Student: The target is an archaeal DUF211 domain-containing protein.

Target sequence: MSKRSSANIRKLVLDVLKPHSPTLPEFAAKLGAVPGVSGANVTLIEIDKDTETVKVTVEGELDYGKIRAVIEEWGGVIHSVDEVSTGSFKSGDSSSKEKRSRLRTQEDKD

Starting binder sequence: SRLMREFEEAVRESMPRIRRTYARKAEELIRNSGGLGPGEVARRLERLLQKKEKRKRRKAELLARIYARKAAAQ

Structure prediction before any mutation:
């Protein structure tokens, strides 16, 4: 039953709380090293006394469990999953998928 | 102990900012709601309240991990 319609996640946008250490560059490097990740961006959103809030964007052939595990290993806590994109409809043509992805994106400023 | 006291203070000190952040987000949502139907506004406000409570839990959880790591390094 190994269907190609697996939930193969291509993009995740996460709201993550982390300690001040590791630093943003170190944290981003750990995420970029996860197998299947082709790109990682970590943007600082807010700094508090003991913690930081960051927006984590990862792209590639992603395993959410592995991404979460790395985030937690390096001290982060996922507050919310703000965006998820899958490639289940990418059968070698991206036109209709592109329209659907753009339309399904809902702006959640939280 | 000193670490326990510091942990308790960190948790206590973090809550007012979370409350203020989410109060401002709620005010912005209402202020900018002219293009949204009432059902959509209510759904977004409800989600925002749920996110606030989750953020309080996540912040406390992170602080506990930070302070546990400090204790293990001694």
């Amino acid at each position: 039953m190994s269907k190609r319609s697996s939930a193969n996640i291509r993009k995740l946008v996460l709201d993550v709380l982390k300690p001040h250490s590791p630093t943003l560059p170190e944290f981003a490097a750990k995420l970029g090293a996860v197998p299947g990740v082709s790109g990682a961006n970590v943007t600082l959103i807010e700094i508090d006394k003991d913690t930081e809030t960051v927006k984590v964007t990862v792209e590639g052939e992603l395993d959410y469990g592995k991404i979460r595990a790395v985030i937690e290993e390096w001290g982060g806590v996922i507050h919310s999953v703000d965006e998820v994109s899958t490639g289940s409809f990418k059968s070698g043509d991206s036109s209709s998928k592109e329209k659907r992805s753009r339309l399904r994106t809902q702006e959640d400023k939280d | 102990s000193r670490l326990m006291r510091e942990f308790e203070e960190a948790v206590r000190e973090s809550m007012p900012r979370i409350r203020r952040t989410y109060a401002r987000k709620a005010e912005e949502l209402i202020r900018n709601s002219g293009g949204l139907g009432p059902g959509e506004v209510a759904r977004r406000l409800e989600r925002l309240l749920q996110k606030k409570e989750k953020r309080k839990r996540r912040k406390a959880e992170l602080l506990a991990r930070i302070y546990a790591r400090k204790a293990a390094a001694q």

All structures and binding effects here are computed predictions, with no experimental measurements behind them.

For the first step, I'm curious whether the binder swap R47K leaves the target bound more firmly than the starting design does.

Tutor: No, it is predicted to be bound about as firmly. Position 47, on the binder's second helix, makes no lasting contact with the target as either arginine or lysine, and the swap keeps the positive charge. The starting design remains our baseline.

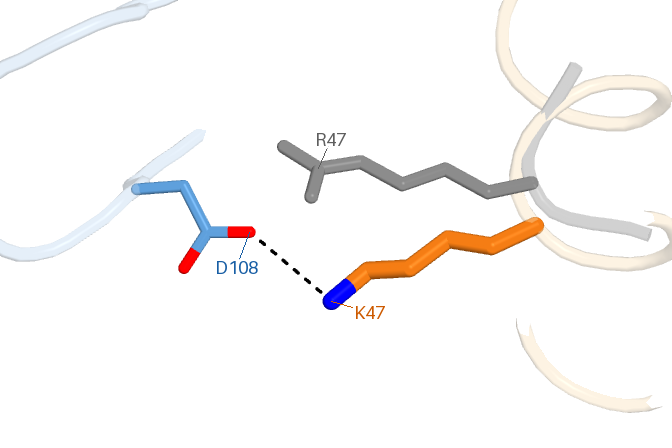
R47K is shown with target D108, with the old side chain in gray, the new one in orange and the target in blue. These views use one predicted model apiece and draw its polar contacts as dashes; the description keeps to bonds found in a majority of the models.

Student: True or false: L48R would boost the binder's affinity for the target.

Tutor: False; predicted affinity goes down. Binder L48 has no stable target contact, yet the arginine variant cannot be placed on the target with confidence. Leucine may support the binder's own fold, though the contacts don't establish that.

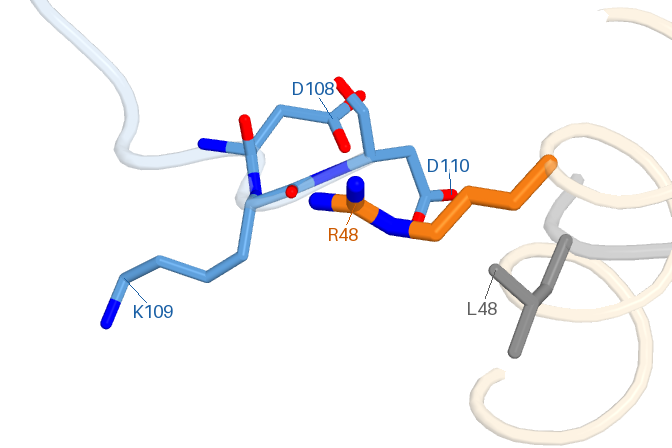
L48R is overlaid on the earlier pose, with target D108, K109 and D110.

Student: Any binding benefit from R65E?

Tutor: None. It's a predicted liability. Binder R65, on the second helix, hydrogen-bonds to the backbone of target G76, whereas the glutamate variant has no reliable pose. Glutamate reverses the charge and cannot donate a hydrogen bond as arginine does, which may explain the loss.

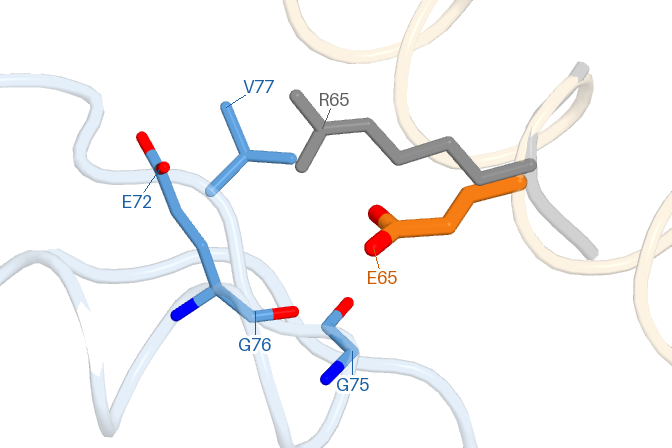
R65E is overlaid on the earlier pose, with target E72, G75, G76 and V77.

Student: True or false: relative to the baseline, R17K would favor binding to the target.

Tutor: True, in the prediction. On the binder's first helix, R17 hydrogen-bonds to the backbone of target I47 and rests against target D48, forming a salt bridge with it. Lysine gives up the backbone bond, but lies against target E46 and forms salt bridges with both E46 and D48. Sharing its charge between these acids seems to suit the site. R17K joins the baseline.

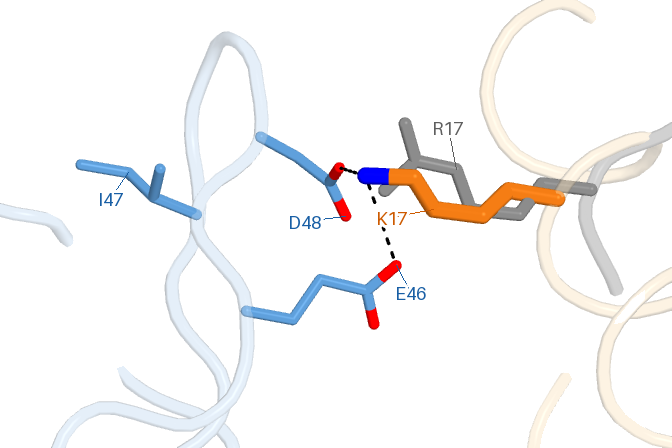
R17K is shown with target E46, I47 and D48, with the old binder overlaid on the new pose.

Student: What's the verdict on Y67Q?

Tutor: Unfavorable, with much weaker predicted binding. Binder Y67, late in the second helix, only grazes target D50, and with glutamine the binder's placement becomes uncertain. The aromatic ring may matter, but so light a contact doesn't explain so large a loss.

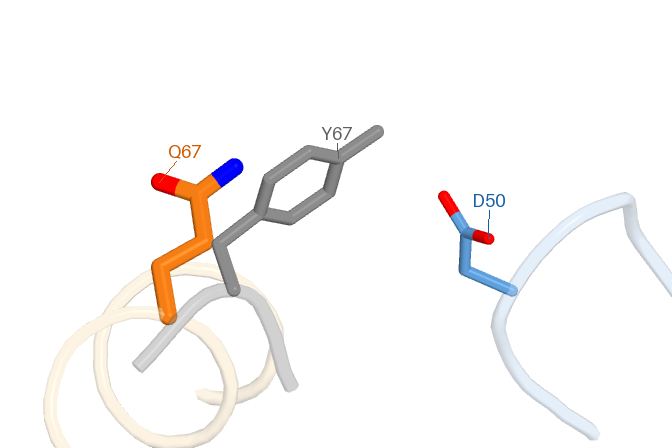
Y67Q is shown with target D50.

Student: Should I expect K51R to leave binding to the target intact, or change it?

Tutor: Expect it to stay essentially intact. Binder K51, on the second helix, just brushes target H79, and arginine does the same. Both are long and positively charged, so little changes, and the baseline keeps lysine.

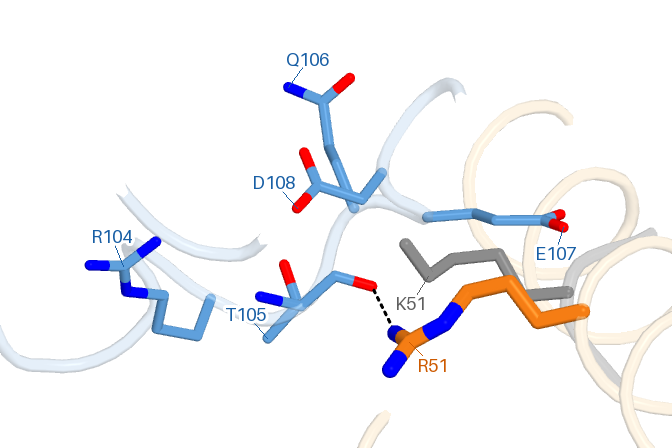
K51R is shown with target residues R104 through D108.

Student: I'd appreciate your insight on K51T. Does it leave the target bound more firmly than the baseline does?

Tutor: No, about as firmly, according to the prediction. Threonine keeps the same faint contact with target H79 despite being short and neutral. That suggests neither length nor charge matters much at binder position 51. Lysine stays.

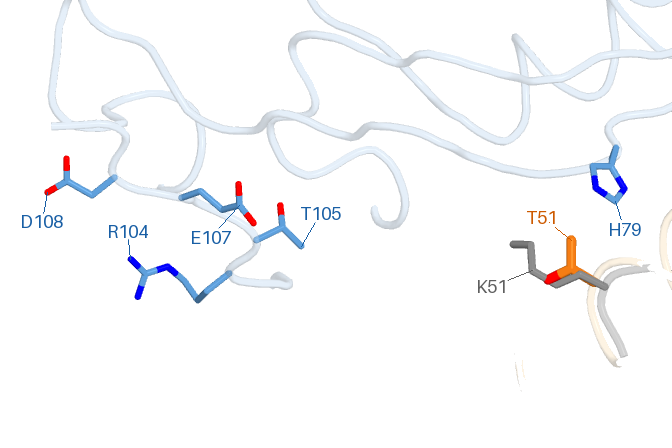
K51T is shown with target H79, R104, T105, E107 and D108.

Student: True or false: L62K would raise affinity for the target.

Tutor: False; computed affinity falls sharply. Binder L62, on the second helix, nestles against target L17, K18, P19 and T51, while the lysine variant finds no convincing pose. Those target residues offer nonpolar surface that suits leucine, and burying a charge there is probably costly.

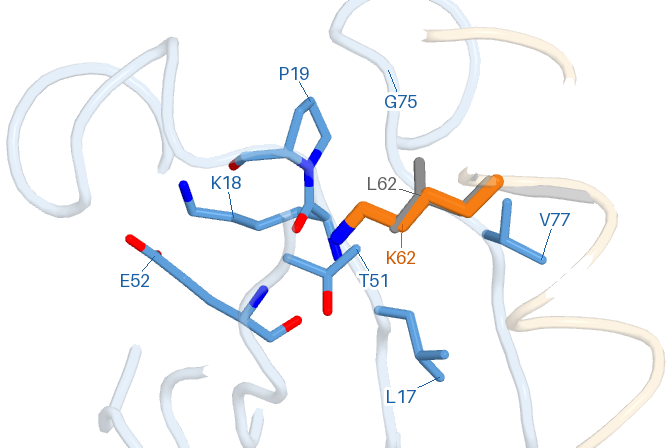
L62K is overlaid on the earlier pose, with target residues including L17, K18, P19 and T51.

Student: Does L29N bring any binding benefit?

Tutor: None. It's predicted to be a serious liability. Binder L29, on the first helix, has no persistent contact with the target, so the interface doesn't explain why the pose becomes unreliable. Asparagine is polar and a poor helix former, so it may unsettle the binder's fold.

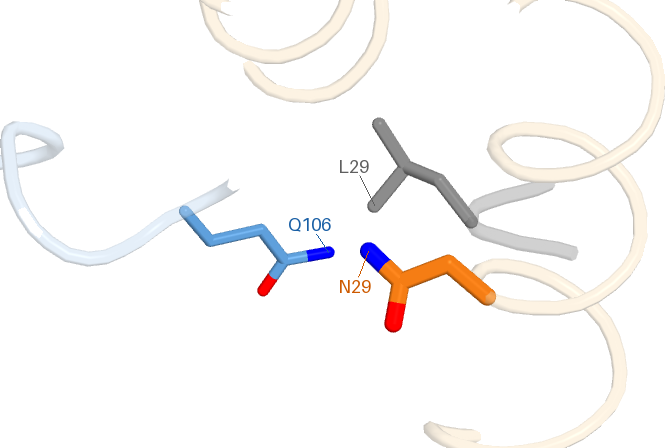
L29N is overlaid on the earlier pose, with target Q106.

Student: True or false: compared with the baseline, I66N would favor binding.

Tutor: False; it is predicted to strongly disfavor binding. Binder I66, on the second helix, sits against target P19 and D50, and with asparagine no dependable arrangement emerges. Proline's nonpolar ring is a natural partner for isoleucine, and a small polar amide likely covers it poorly.

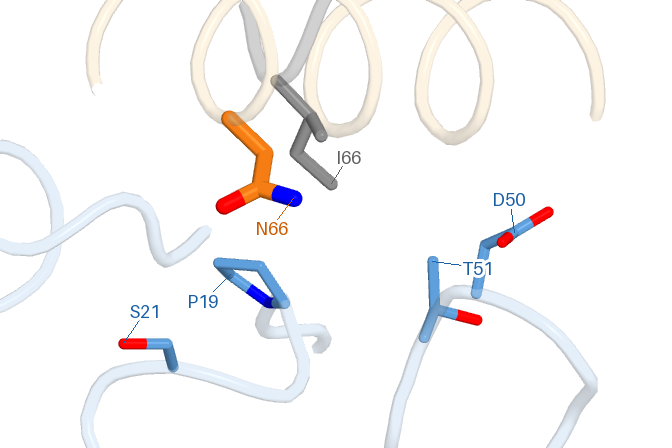
I66N is shown with target P19, S21, D50 and T51.

Student: What's the verdict on R44A?

Tutor: Unfavorable, with far weaker modelled binding. Binder R44, on the second helix, doesn't consistently touch the target, yet alanine leaves the binding pose in doubt. The contacts offer no explanation for this one.

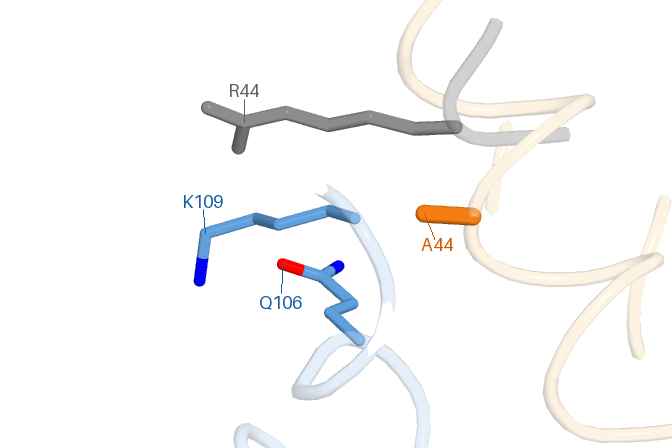
R44A is overlaid on the earlier pose, with target Q106 and K109.

Student: Should I expect L48Y to preserve binding, or change it?

Tutor: Expect a change, much for the worse. Binder L48 has no regular target contact to lose, but tyrosine, like arginine, leaves the complex poorly defined. Both replacements are larger and more polar than leucine, so both may disturb packing within the binder.

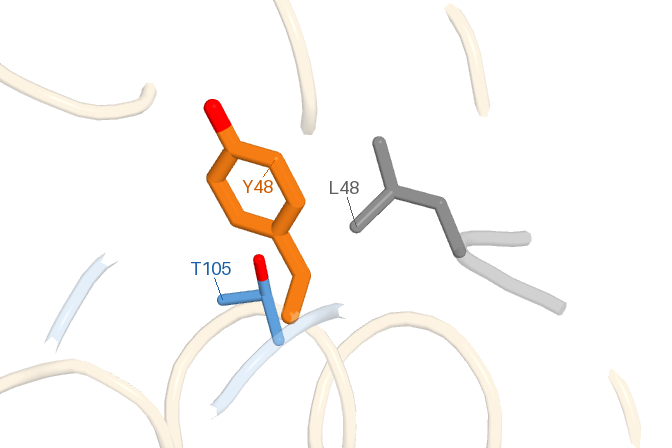
L48Y is overlaid on the earlier pose, with target T105.

Student: I'm curious whether L63F holds the target more firmly than the baseline does.

Tutor: No, it is predicted to hold far less firmly. Binder L63, on the second helix, leans on target D50, and the phenylalanine variant has no trustworthy pose. Both side chains are hydrophobic, so the likely trouble is the ring's bulk or shape.

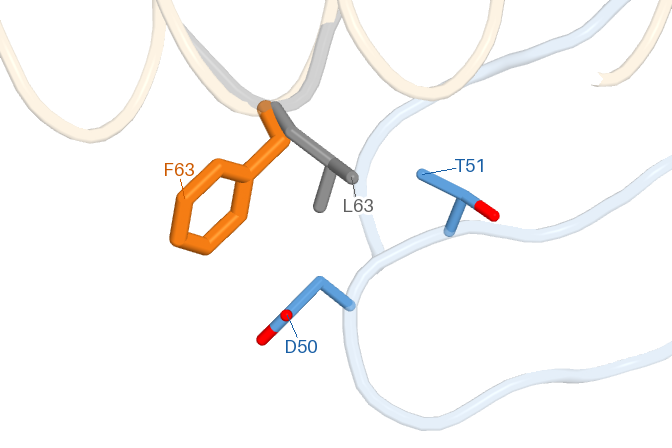
L63F is shown with target D50 and T51.

Student: True or false: Y22I would boost the binder's affinity.

Tutor: False; expected affinity goes down. Binder Y22 reaches from the first helix to hydrogen-bond with target H79. Isoleucine's side chain cannot make that bond, and the variant's placement is uncertain. The loss could reflect the missing hydroxyl, the missing ring or both.

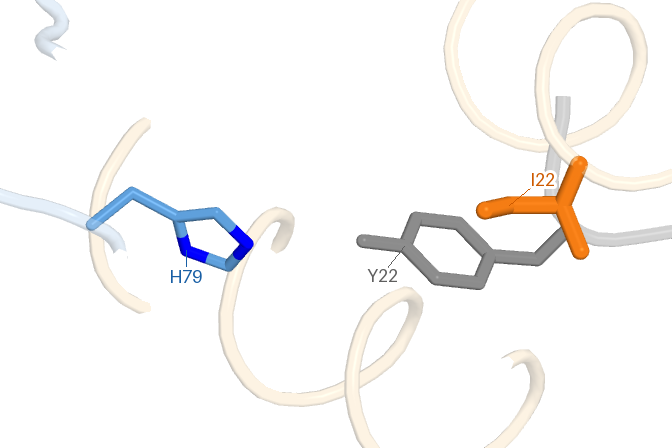
Y22I is shown with target H79.

Student: Any binding benefit from R58L?

Tutor: Yes, a large predicted benefit. Binder R58, on the second helix, lies against target V77 and hydrogen-bonds to the backbone of target I78. Leucine loses that bond but fits against both V77 and H79 of the target. Elsewhere, binder K51 gains a backbone hydrogen bond to target H79, while binder L62 loses contact with target P19. A compact nonpolar side chain probably suits the valine and the histidine ring better than a long charged one. R58L joins R17K in the baseline.

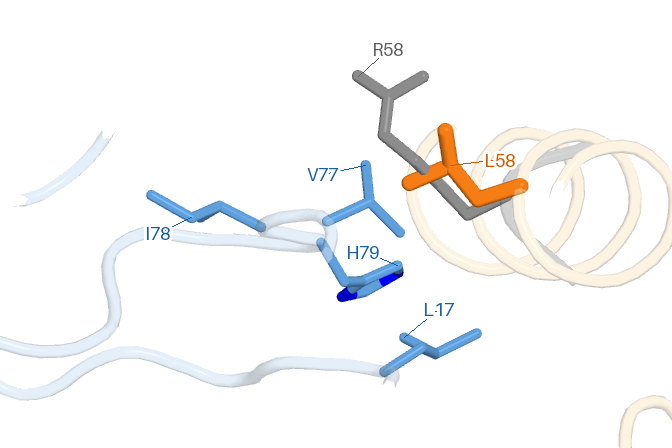
R58L is shown with target L17, V77, I78 and H79.

Student: True or false: relative to this baseline, R55T would favor binding.

Tutor: False; the prediction is much weaker binding. Binder R55, on the second helix, forms a salt bridge with target D15, hydrogen-bonds to target T53 and H79, and presses against that histidine. Threonine keeps the H79 contacts but loses D15 and T53, presumably for lack of reach and charge. Binder K17 gains packing against target D48, but target H79 loses its backbone bond from binder K51 and its packing with binder K54.

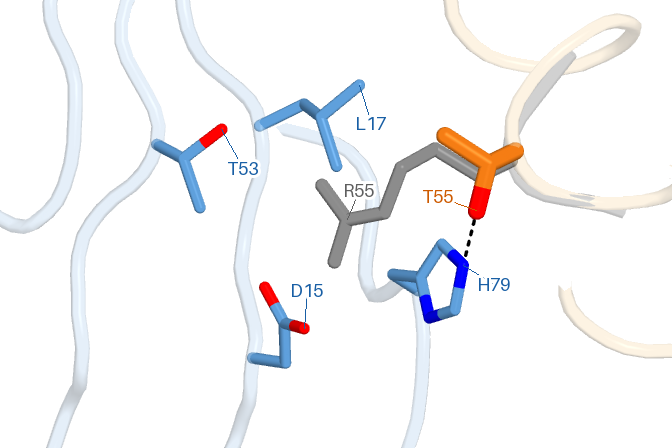
R55T is shown with target D15, L17, T53 and H79.

Student: What's the verdict on R65H?

Tutor: Unfavorable, with much weaker computed binding. In this baseline, binder R65 only skims target G75 and G76, and histidine makes no lasting contact. Packing also disappears between binder K17 and target E46, and between binder K54 and target H79. Since glutamate also fares poorly, arginine's length or charge may matter, though its light contacts don't account for the size of the drop.

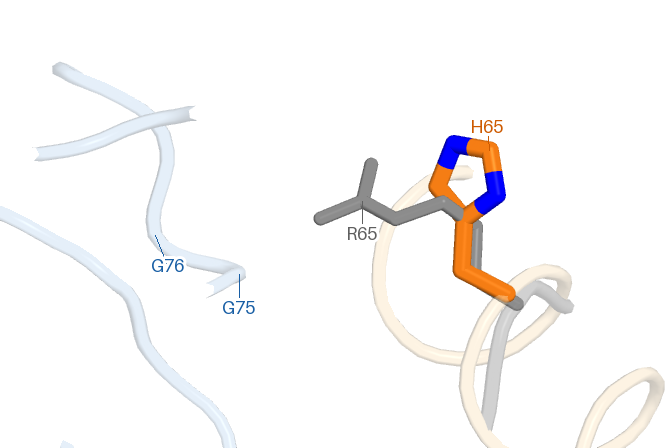
R65H is shown with target G75 and G76.

Student: Should I expect Y22Q to leave binding intact, or change it?

Tutor: Expect a large change for the worse. Binder Y22 now makes only glancing contact with target H79, and glutamine doesn't reliably touch the target. Binder K51 also loses its backbone bond to target H79, and binder K59 no longer rests on target L17. Together with Y22I, this suggests tyrosine helps position the surrounding interface.

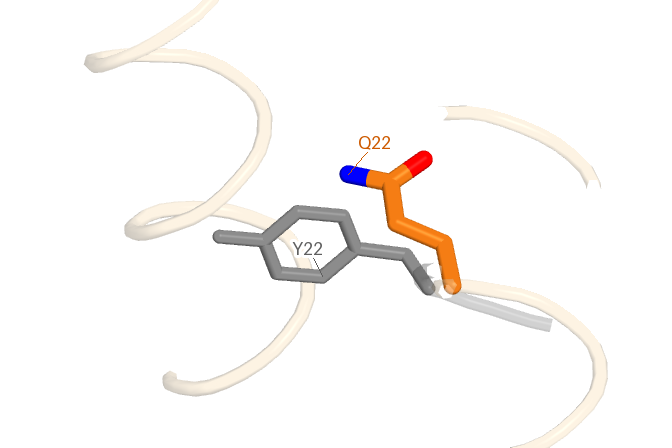
Y22Q is shown with the old binder overlaid on the new pose and no target residue near enough to draw.

Student: Which design comes out best overall?

Tutor: The one carrying R17K and R58L. It is predicted to bind far better than the start, with a confidently modelled interface.

Its sequence: SRLMREFEEAVRESMPKIRRTYARKAEELIRNSGGLGPGEVARRLERLLQKKEKRKRLKAELLARIYARKAAAQ

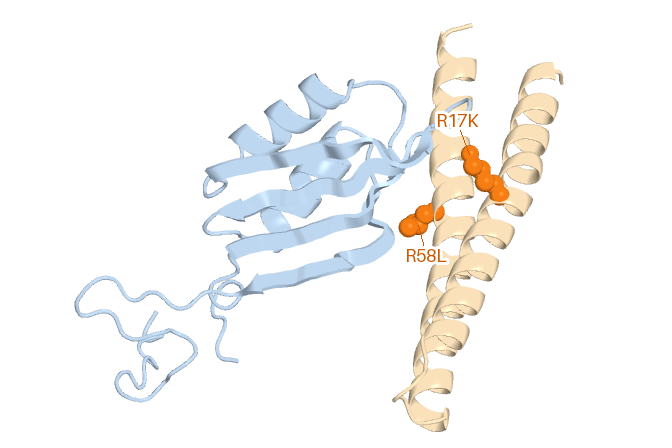
The whole complex is shown with the target in pale blue, the binder in pale orange and the side chains from R17K and R58L as orange spheres.

Student: So what does this target want from a binder?

Tutor: The predictions favor a helix with an aliphatic face flanked by positive charges. Binder L58 covers target V77 and H79, binder L62 meets target L17, K18 and T51, binder L63 meets target D50 and T51, and binder I66 covers target P19 and D50.

Around that face, they favor basic side chains that reach the target's acids: binder K17 for E46 and D48, and binder R55 for D15. Binder K59 and K70 also pair with target D48 and D50 respectively, and binder K54 bonds to the backbone of target H79, though no swap tests these. Tyrosine is preferred at binder position 22, and at 67, where it hydrogen-bonds to target D50 in the best design. Binder position 51 tolerates arginine or threonine.

In the binder, the predictions argue against a long positive side chain at 58 or 62, an aromatic ring at 63, a small polar residue at 55 or 66, and glutamate or histidine in place of R65. They also favor keeping binder L29, R44 and L48, since a residue can matter without steadily touching the target.